Side-chain swaps in a nanobody against a bacterial nucleotidyl transferase domain

Target, a bacterial polymerase nucleotidyl transferase domain-containing protein: MLNPLAVIERHIAEIRALGARRIGVFGSFARSEAHDESDVDVYVEFEDEKRTYDNFFALHELLEKLLGRSVDLVTDKALTETKARLILPTVRYAAVHP

Starting nanobody binder, numbered sequentially along the chain: QVQLVESGGGLVRTGGSLRLSCAASGSISSNNITKWYRQAPGLQREWIATIFHTGIEIYASSVEGRFTGSRENEETVYLYLNNLEPEDTAVYYCEVLDLSSGKYYWGQGTQVTVSS

A model of the two together, with the target as the first chain:
């Protein structure tokens, strides 16, 4: 049974190495409504200096490899004001352990 | 202190192969991450691969299936470049993040030139 947040937490060192300051899950997996083929909706905030196209692509590839399914990766800078108000309150964030 | 040296570049014909090496000149922790980048003249640097300390490897879509990483040990990582094309012509760099110290290391790069 896939628990995306647990997988992300287990691999937080790799995720932070790609410049992620904060990362979480939203959508069907955050609401416990996911089915076997659901995409995983992931929200990420990068460190300011690490917000690059390269890091975004690398993180997306990593998450798909770790989760074994498609990932819809969204950054704070990519959200419209309207979408941010709808999505951000629903995000379940990974615990950060140094 | 620790220095990274990339090597293995050179001139190769279209369809050829090369093996690049990223080697540290001193001790780095086993808990390290190696990234590969390339930069063609007049273009922005492009990320192409990451080899994690855990053995996980990820690749940019532009090189996936053609380039393969391999970790020899804590200090040495290889990048195999197959089916090279003129568009792969660039200086190739490795970057190492030592997760124990938080330190980043860069090499000076190795030139890859692919002729028609």
């Amino acid at each position: 049974m896939l628990n995306p947040l647990a997988v992300i937490e287990r691999h937080i060192a790799e995720i932070r190495a790609l410049g992620a300051r904060r990362i979480g899950v939203f959508g069907s997996f955050a609401r416990s409504e996911a089915h076997d083929e659901s995409d995983v909706d992931v929200y990420v905030e990068f460190e300011d200096e690490k917000r690059t196209y390269d890091n975004f692509f690398a993180l997306h590839e990593l998450l798909e490899k770790l989760l074994g399914r498609s990932v819809d990766l969204v950054t704070d800078k990519a959200l419209t004001e309207t979408k941010a108000r709808l999505i951000l309150p629903t995000v379940r964030y990974a615990a950060v352990h140094p | 202190q620790v220095q990274l040296v990339e090597s293995g570049g050179g001139l190769v014909r279209t369809g050829g192969s090369l093996r690049l090496s990223c080697a540290a000149s001193g001790s780095i922790s086993s808990n390290n991450i190696t990234k590969w980048y390339r930069q063609a003249p007049g273009l922005q640097r492009e990320w192409i691969a990451t080899i994690f300390h855990t053995g996980i490897e990820i690749y940019a879509s532009s090189v996936e299936g053609r380039f393969t990483g391999s970790r020899e040990n804590e200090e040495t990582v290889y990048l195999y470049l197959n089916n090279l094309e003129p568009e792969d012509t660039a200086v190739y760099y490795c970057e190492v993040l030592d997760l124990s110290s938080g330190k980043y290391y860069w090499g000076q790069g190795t030139q890859v030139t692919v002729s028609s």

All structures and binding outcomes described here were computed, not measured.

1. The first candidate changed the binder by Thr54→Asn + Ile58→Asp + Tyr104→Arg. Thr54 had hydrogen-bonded to target Glu14, Ile58 had packed against target Ala58, Glu61 and Leu62, and Tyr104 had hydrogen-bonded to target Lys50. Predicted affinity decreased sharply, and the starting design remained the reference. No reliable pose emerged. Like charges, Asp58 near target Glu61 and Arg104 near target Lys50, may have contributed.

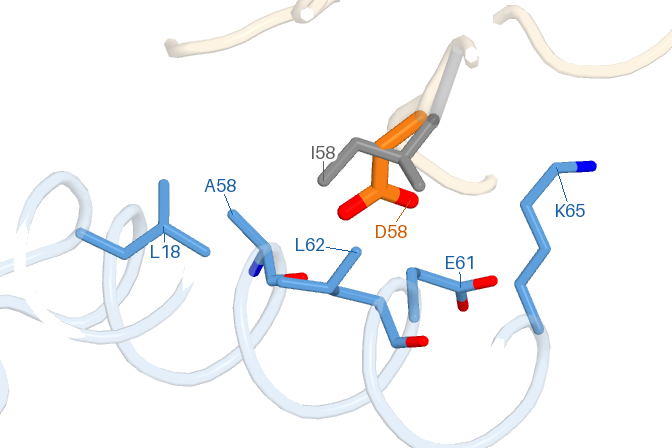
Ile58→Asp overlaid on the reference pose near target Ala58, Glu61 and Leu62, with the old side chain gray, the new orange and target residues blue. These views use one predicted model apiece and draw its polar contacts as dashes; only those that persist from model to model count as bonds in the text.

2. Ile33→Val + Phe52→Gln + Thr54→Lys altered a faint contact with target Ala17, a ring lying against target Glu14, Leu18 and Leu62, and the hydrogen bond to Glu14. The candidate was predicted to be a far poorer binder than the reference and could not be placed confidently. Polar glutamine plausibly suited the two target leucines badly.

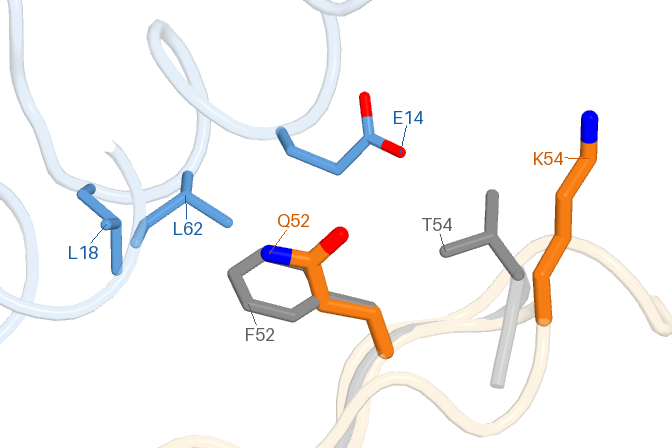
Phe52→Gln and Thr54→Lys overlaid on the reference pose beside target Glu14, Leu18 and Leu62.

3. Next came Ile33→Leu + His53→Phe + Glu57→Ser + Tyr59→Phe. His53 had rested on target Glu14, while Ile33, Glu57 and Tyr59 had grazed target Ala17, Lys65 and Glu61, respectively. The computed verdict was beneficial, and this candidate became the reference. Leu33 now packed against target Ala17 and Phe53 against target Ala13, while positions 57 and 59 stayed peripheral. Nonpolar cover for these exposed helical alanines probably helped, though no swap was isolated.

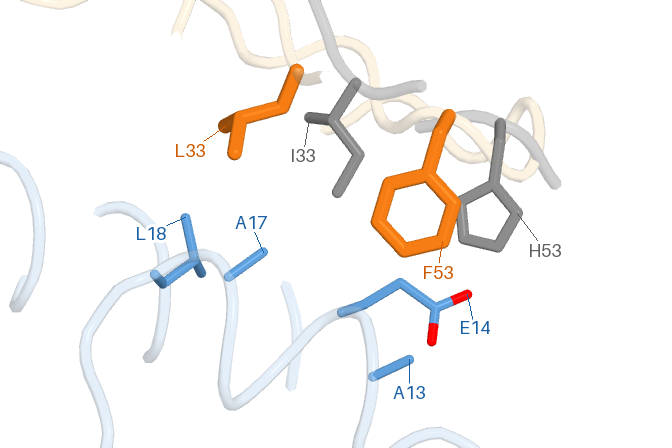
His53→Phe and Ile33→Leu beside target Ala13, Glu14 and Ala17.

4. Thr50→Ala + Phe53→Leu + Ser57→Leu + Phe59→Pro replaced the ring on target Ala13 and three light contacts: Thr50 with target Leu18 and Ala58, Ser57 with target Lys65, and Phe59 with target Glu61. When these swaps entered the reference, predicted binding declined steeply. Ala50 made no lasting contact, and Leu53 left target Ala13, only brushing Glu14. Binder Trp47 and Thr54 also lost packing, which gains at Ile56 and Ile58 apparently could not offset.

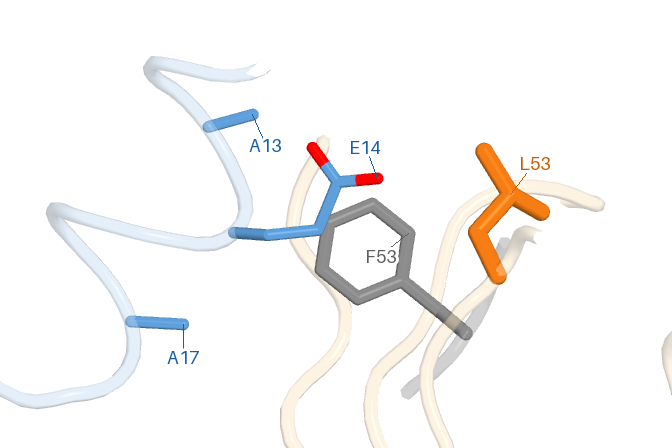
Phe53→Leu beside target Ala13, Glu14 and Ala17.

5. Leu33→Phe + Phe52→Trp + Tyr104→Leu enlarged the residue on target Ala17 and the ring on target Glu14, Leu18 and Leu62, and altered a now marginal contact with target Lys50. Versus the reference, the candidate was predicted to bind much worse. It had no dependable pose, so contacts could not explain the result or single out a swap.

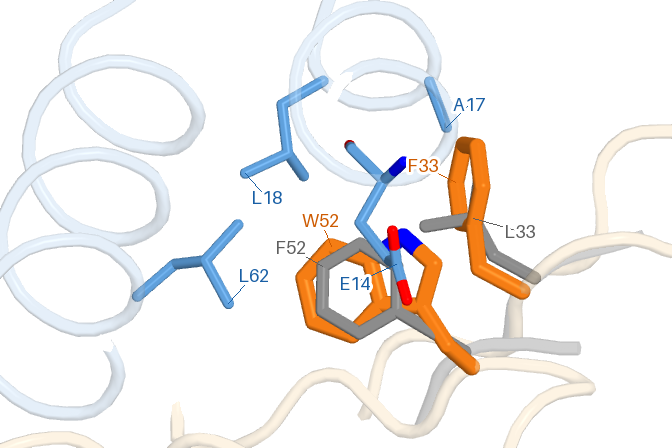
Phe52→Trp and Leu33→Phe overlaid on the reference pose near target Glu14, Ala17, Leu18 and Leu62.

6. In Phe53→Met + Thr54→Gln + Ser57→Gly + Ile58→Val, the outgoing residues had respectively covered target Ala13, hydrogen-bonded to Glu14, skimmed Lys65, and packed against Ala58, Glu61 and Leu62. Predicted binding deteriorated greatly, leaving the pose uncertain. Trading a ring and a short hydroxyl side chain for flexible ones, with glycine nearby, may have loosened the binder's CDR2 loop.

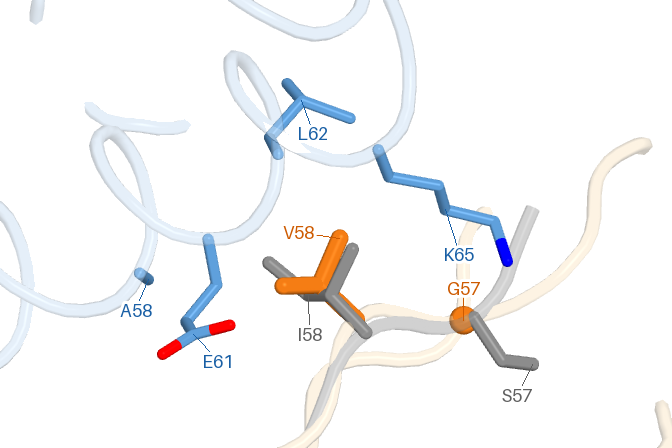
Ile58→Val and Ser57→Gly overlaid on the reference pose near target Ala58, Glu61, Leu62 and Lys65.

7. Leu33→Met + Phe52→Val + Phe53→Leu + Ile56→Phe changed the residues that had lain, in order, on target Ala17, the Glu14/Leu18/Leu62 patch, Ala13, and Glu14 and Lys65. The candidate's predicted affinity decreased. It docked differently, with Met33 on target Leu66, Val52 on target Lys65, Phe56 grazing target Ala58 and Glu61, and Leu53 disengaged. Losing both rings may have removed the anchors of the earlier orientation.

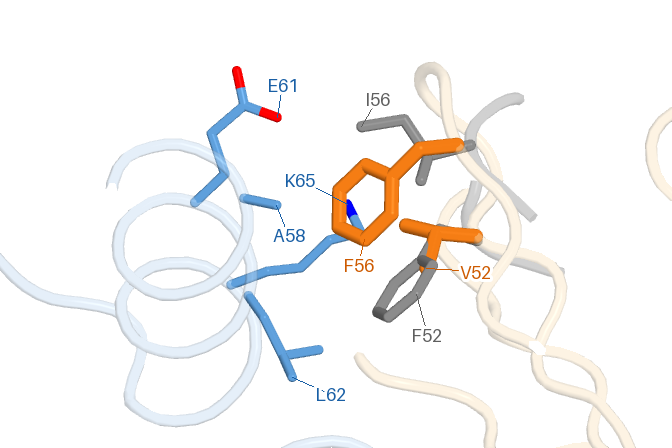
Ile56→Phe and Phe52→Val near target Ala58, Glu61, Leu62 and Lys65, with the old binder overlaid on the new pose.

8. Phe52→Arg + Ser57→Trp + Ile58→Asn + Leu97→Ile replaced the two residues that had shared target Leu62, along with Ser57, which had brushed target Lys65, and Leu97, which had brushed target Ala17 and Lys50. Prediction made this a far poorer binder than the reference, with no credible pose. Charged and polar groups at 52 and 58 were probably costly to bury against leucine.

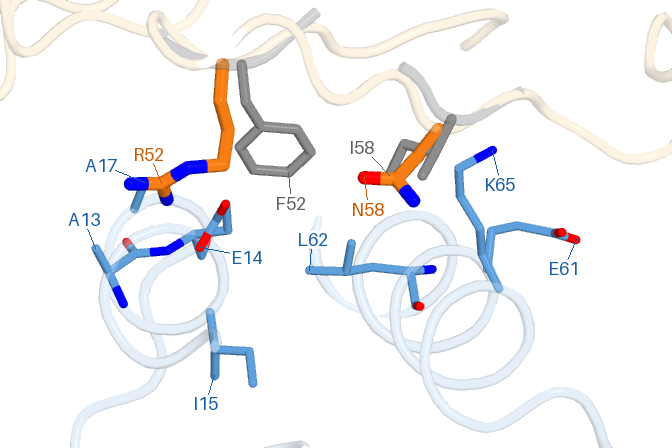
Phe52→Arg and Ile58→Asn overlaid on the reference pose near target Glu14, Ala17, Glu61 and Leu62.

9. Ile58→Val alone removed one carbon from the side chain lying on target Ala58, Glu61 and Leu62. The swap was computed to be beneficial and was carried into the reference. Val58 kept all three partners, and binder framework residue Tyr37 gained packing and a hydrogen bond with target Asp54. The smaller side chain may have let the binder settle closer. Valine alone therefore seemed unlikely to explain candidate 6.

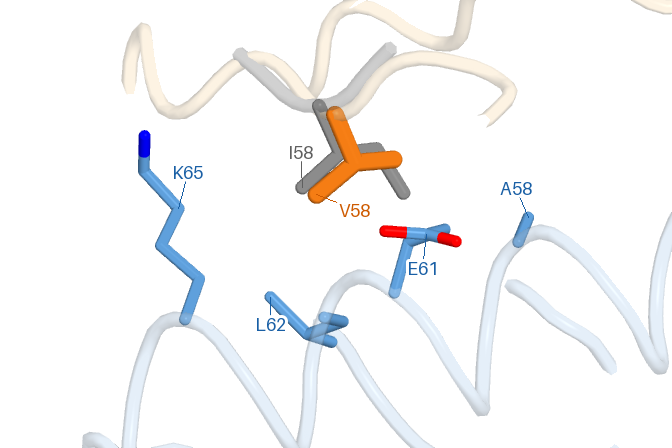
Ile58→Val against target Ala58, Glu61 and Leu62.

10. Lys35→Thr + Thr50→Leu + Phe59→Tyr affected a hydrogen bond from Lys35 to target Asn55, Thr50's light touch on target Leu18 and Ala58, and Phe59's on target Glu61. With these swaps in the reference, predicted binding declined. Thr35, presumably too short, lost the bond, while Leu50 and Tyr59 added nothing evident. Binder Val58 also stopped packing against target Ala58.

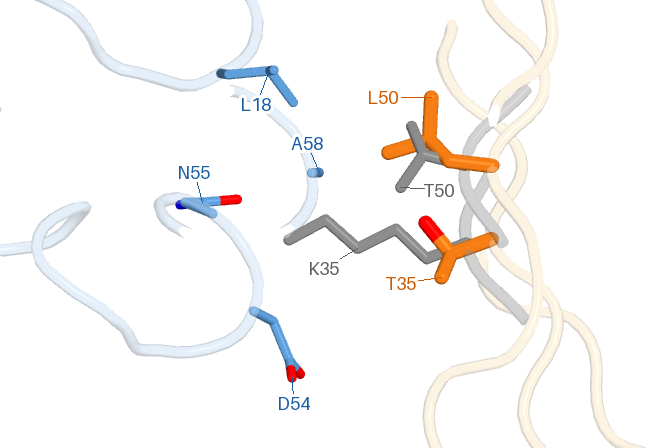
Thr50→Leu and Lys35→Thr near target Leu18, Asp54, Asn55 and Ala58.

11. Phe52→Leu exchanged the ring on target Glu14, Leu18 and Leu62 for a smaller aliphatic group. Versus the reference, it was predicted to bind worse. Leu52 retained those partners and binder Phe53 reached target Ala17, but binder Tyr37 lost its packing on target Asp54. Nonpolar character alone seemed insufficient, perhaps because a broad ring filled the site more completely.

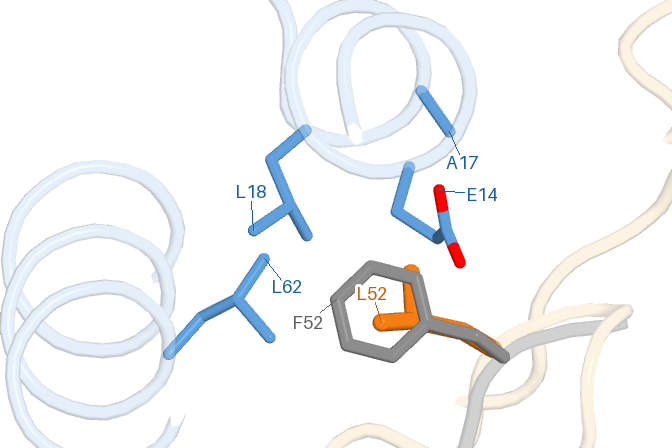
Phe52→Leu beside target Glu14, Leu18 and Leu62.

12. Leu99→Phe enlarged a CDR3 residue that had rested on target Ala17. Modelled binding deteriorated greatly. Phe99 still lay on the same alanine, so the contacts did not explain the loss, although a rigid ring may have fitted there less comfortably.

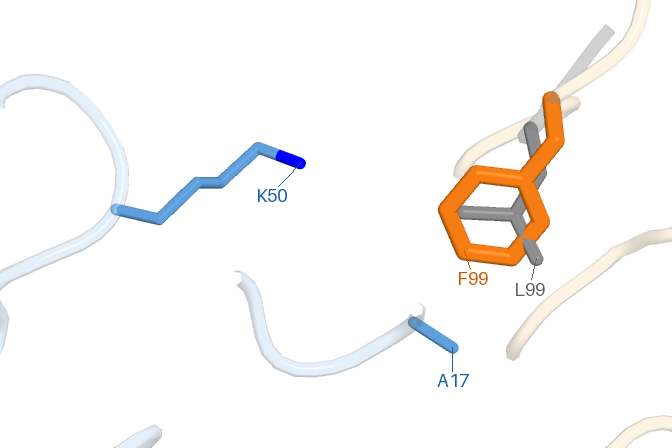
Leu99→Phe near target Ala17 and Lys50.

13. Phe53→Tyr added a hydroxyl to the ring covering target Ala13. Predicted affinity decreased sharply. Tyr53 only grazed the alanine, suggesting that the hydroxyl, lacking a partner on this nonpolar spot, displaced the ring.

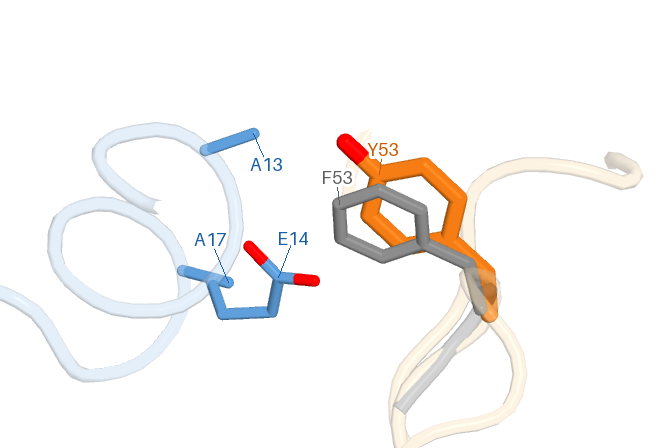
Phe53→Tyr beside target Ala13, Glu14 and Ala17.

14. Val58→Leu + Phe59→Trp + Leu97→Tyr enlarged three residues. Val58 had packed against target Ala58, Glu61 and Leu62, Phe59 had skimmed target Glu61, and Leu97 had skimmed target Ala17 and Lys50. The candidate ranked as a likely far poorer binder than the reference. Leu58 kept its partners, Trp59 held none, and Tyr97 hydrogen-bonded to target Lys50. However, binder Tyr37 and Trp47 lost packing on target Asp54, and Trp47 also on Ala58, as though the added bulk held the framework away.

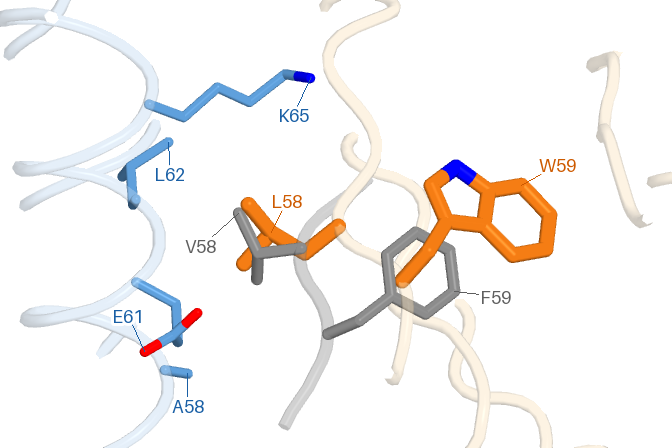
Val58→Leu and Phe59→Trp near target Ala58, Glu61, Leu62 and Lys65.

15. Phe52→Leu + Ile56→Leu + Phe59→Tyr + Lys103→Ala revisited the ring on target Glu14, Leu18 and Leu62. Ile56 had packed against target Lys65, Phe59 had grazed target Glu61, and Lys103 had had no regular partner. The computed verdict was strongly detrimental. Leu52 kept the same neighbors, but Leu56 made only glancing contacts, from target His11 to Leu66. That looser fit may have compounded the cost of Leu52 seen in candidate 11.

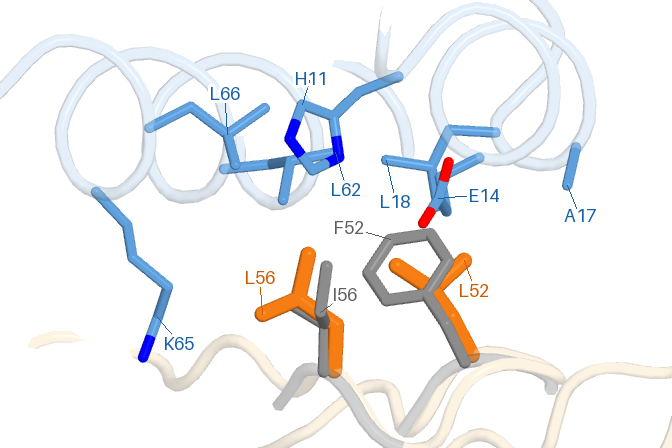
Phe52→Leu and Ile56→Leu near target Glu14, Leu18, Leu62 and Lys65.

16. Phe52→Trp + Phe59→Thr + Leu97→Asn enlarged the ring on target Glu14, Leu18 and Leu62, and made polar two residues that had brushed target Glu61 (Phe59) and Ala17 and Lys50 (Leu97). When these swaps entered the reference, predicted binding improved, and all three were kept. Trp52 preserved the packing and added a hydrogen bond to the backbone of target Glu14, while Thr59 and Asn97 stayed marginal. An indole, offering both a broad face and an NH donor, plausibly suited this site. It was never tested alone, however, and candidate 5 suggested that its value depended on the accompanying residues.

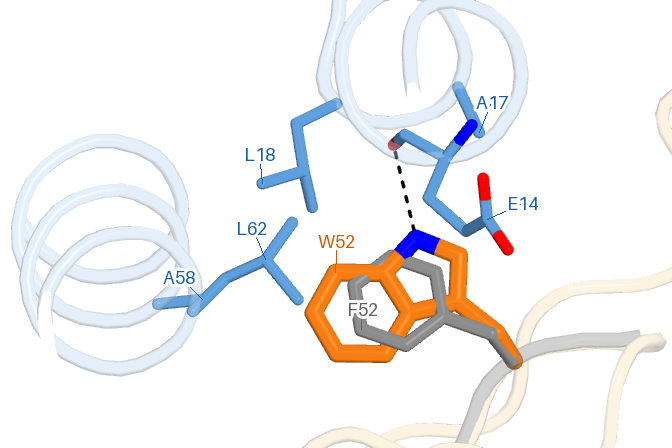
Phe52→Trp beside target Glu14, Leu18 and Leu62.

Candidate 16 was the best design overall, with a confidently modelled interface and far better predicted binding than the start. It carried Ile33→Leu + Phe52→Trp + His53→Phe + Glu57→Ser + Ile58→Val + Tyr59→Thr + Leu97→Asn.

Final sequence: QVQLVESGGGLVRTGGSLRLSCAASGSISSNNLTKWYRQAPGLQREWIATIWFTGISVTASSVEGRFTGSRENEETVYLYLNNLEPEDTAVYYCEVNDLSSGKYYWGQGTQVTVSS

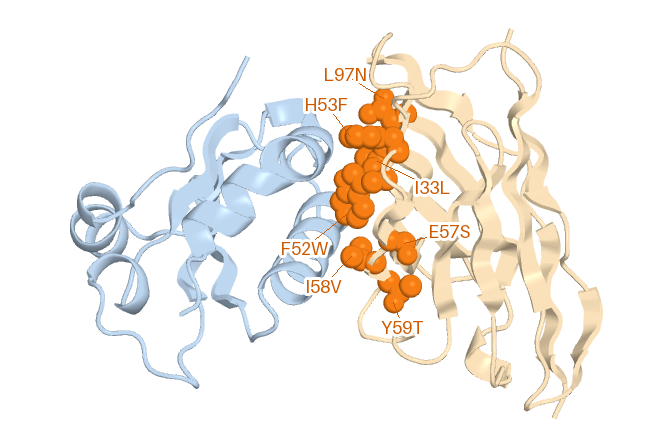
The final complex, with the target pale blue, the binder pale orange and side chains that differ from the start as orange spheres.

On this helical target surface, the predictions favored a binder built around CDR2: a large aromatic at 52 against target Leu18 and Leu62, phenylalanine at 53 on target Ala13, and compact valine at 58 on target Ala58, Glu61 and Leu62. Binder Thr54 supplied a hydroxyl for target Glu14, Ile56 and the Ser57 backbone held target Lys65, and Leu99 covered target Ala17. Around target Asp54, binder Lys35 formed a salt bridge and also bonded to target Asn55, Tyr37 gave a hydrogen bond, and Trp47 packed across target Asp54, Phe57 and Ala58.

The predictions disfavored single swaps to leucine at 52, tyrosine at 53 and phenylalanine at 99. Less certainly, since these came only in combinations, they disfavored charged or amide side chains at 52 and 58, replacing Thr54 or Lys35, and adding bulk at 58, 59 and 97 together.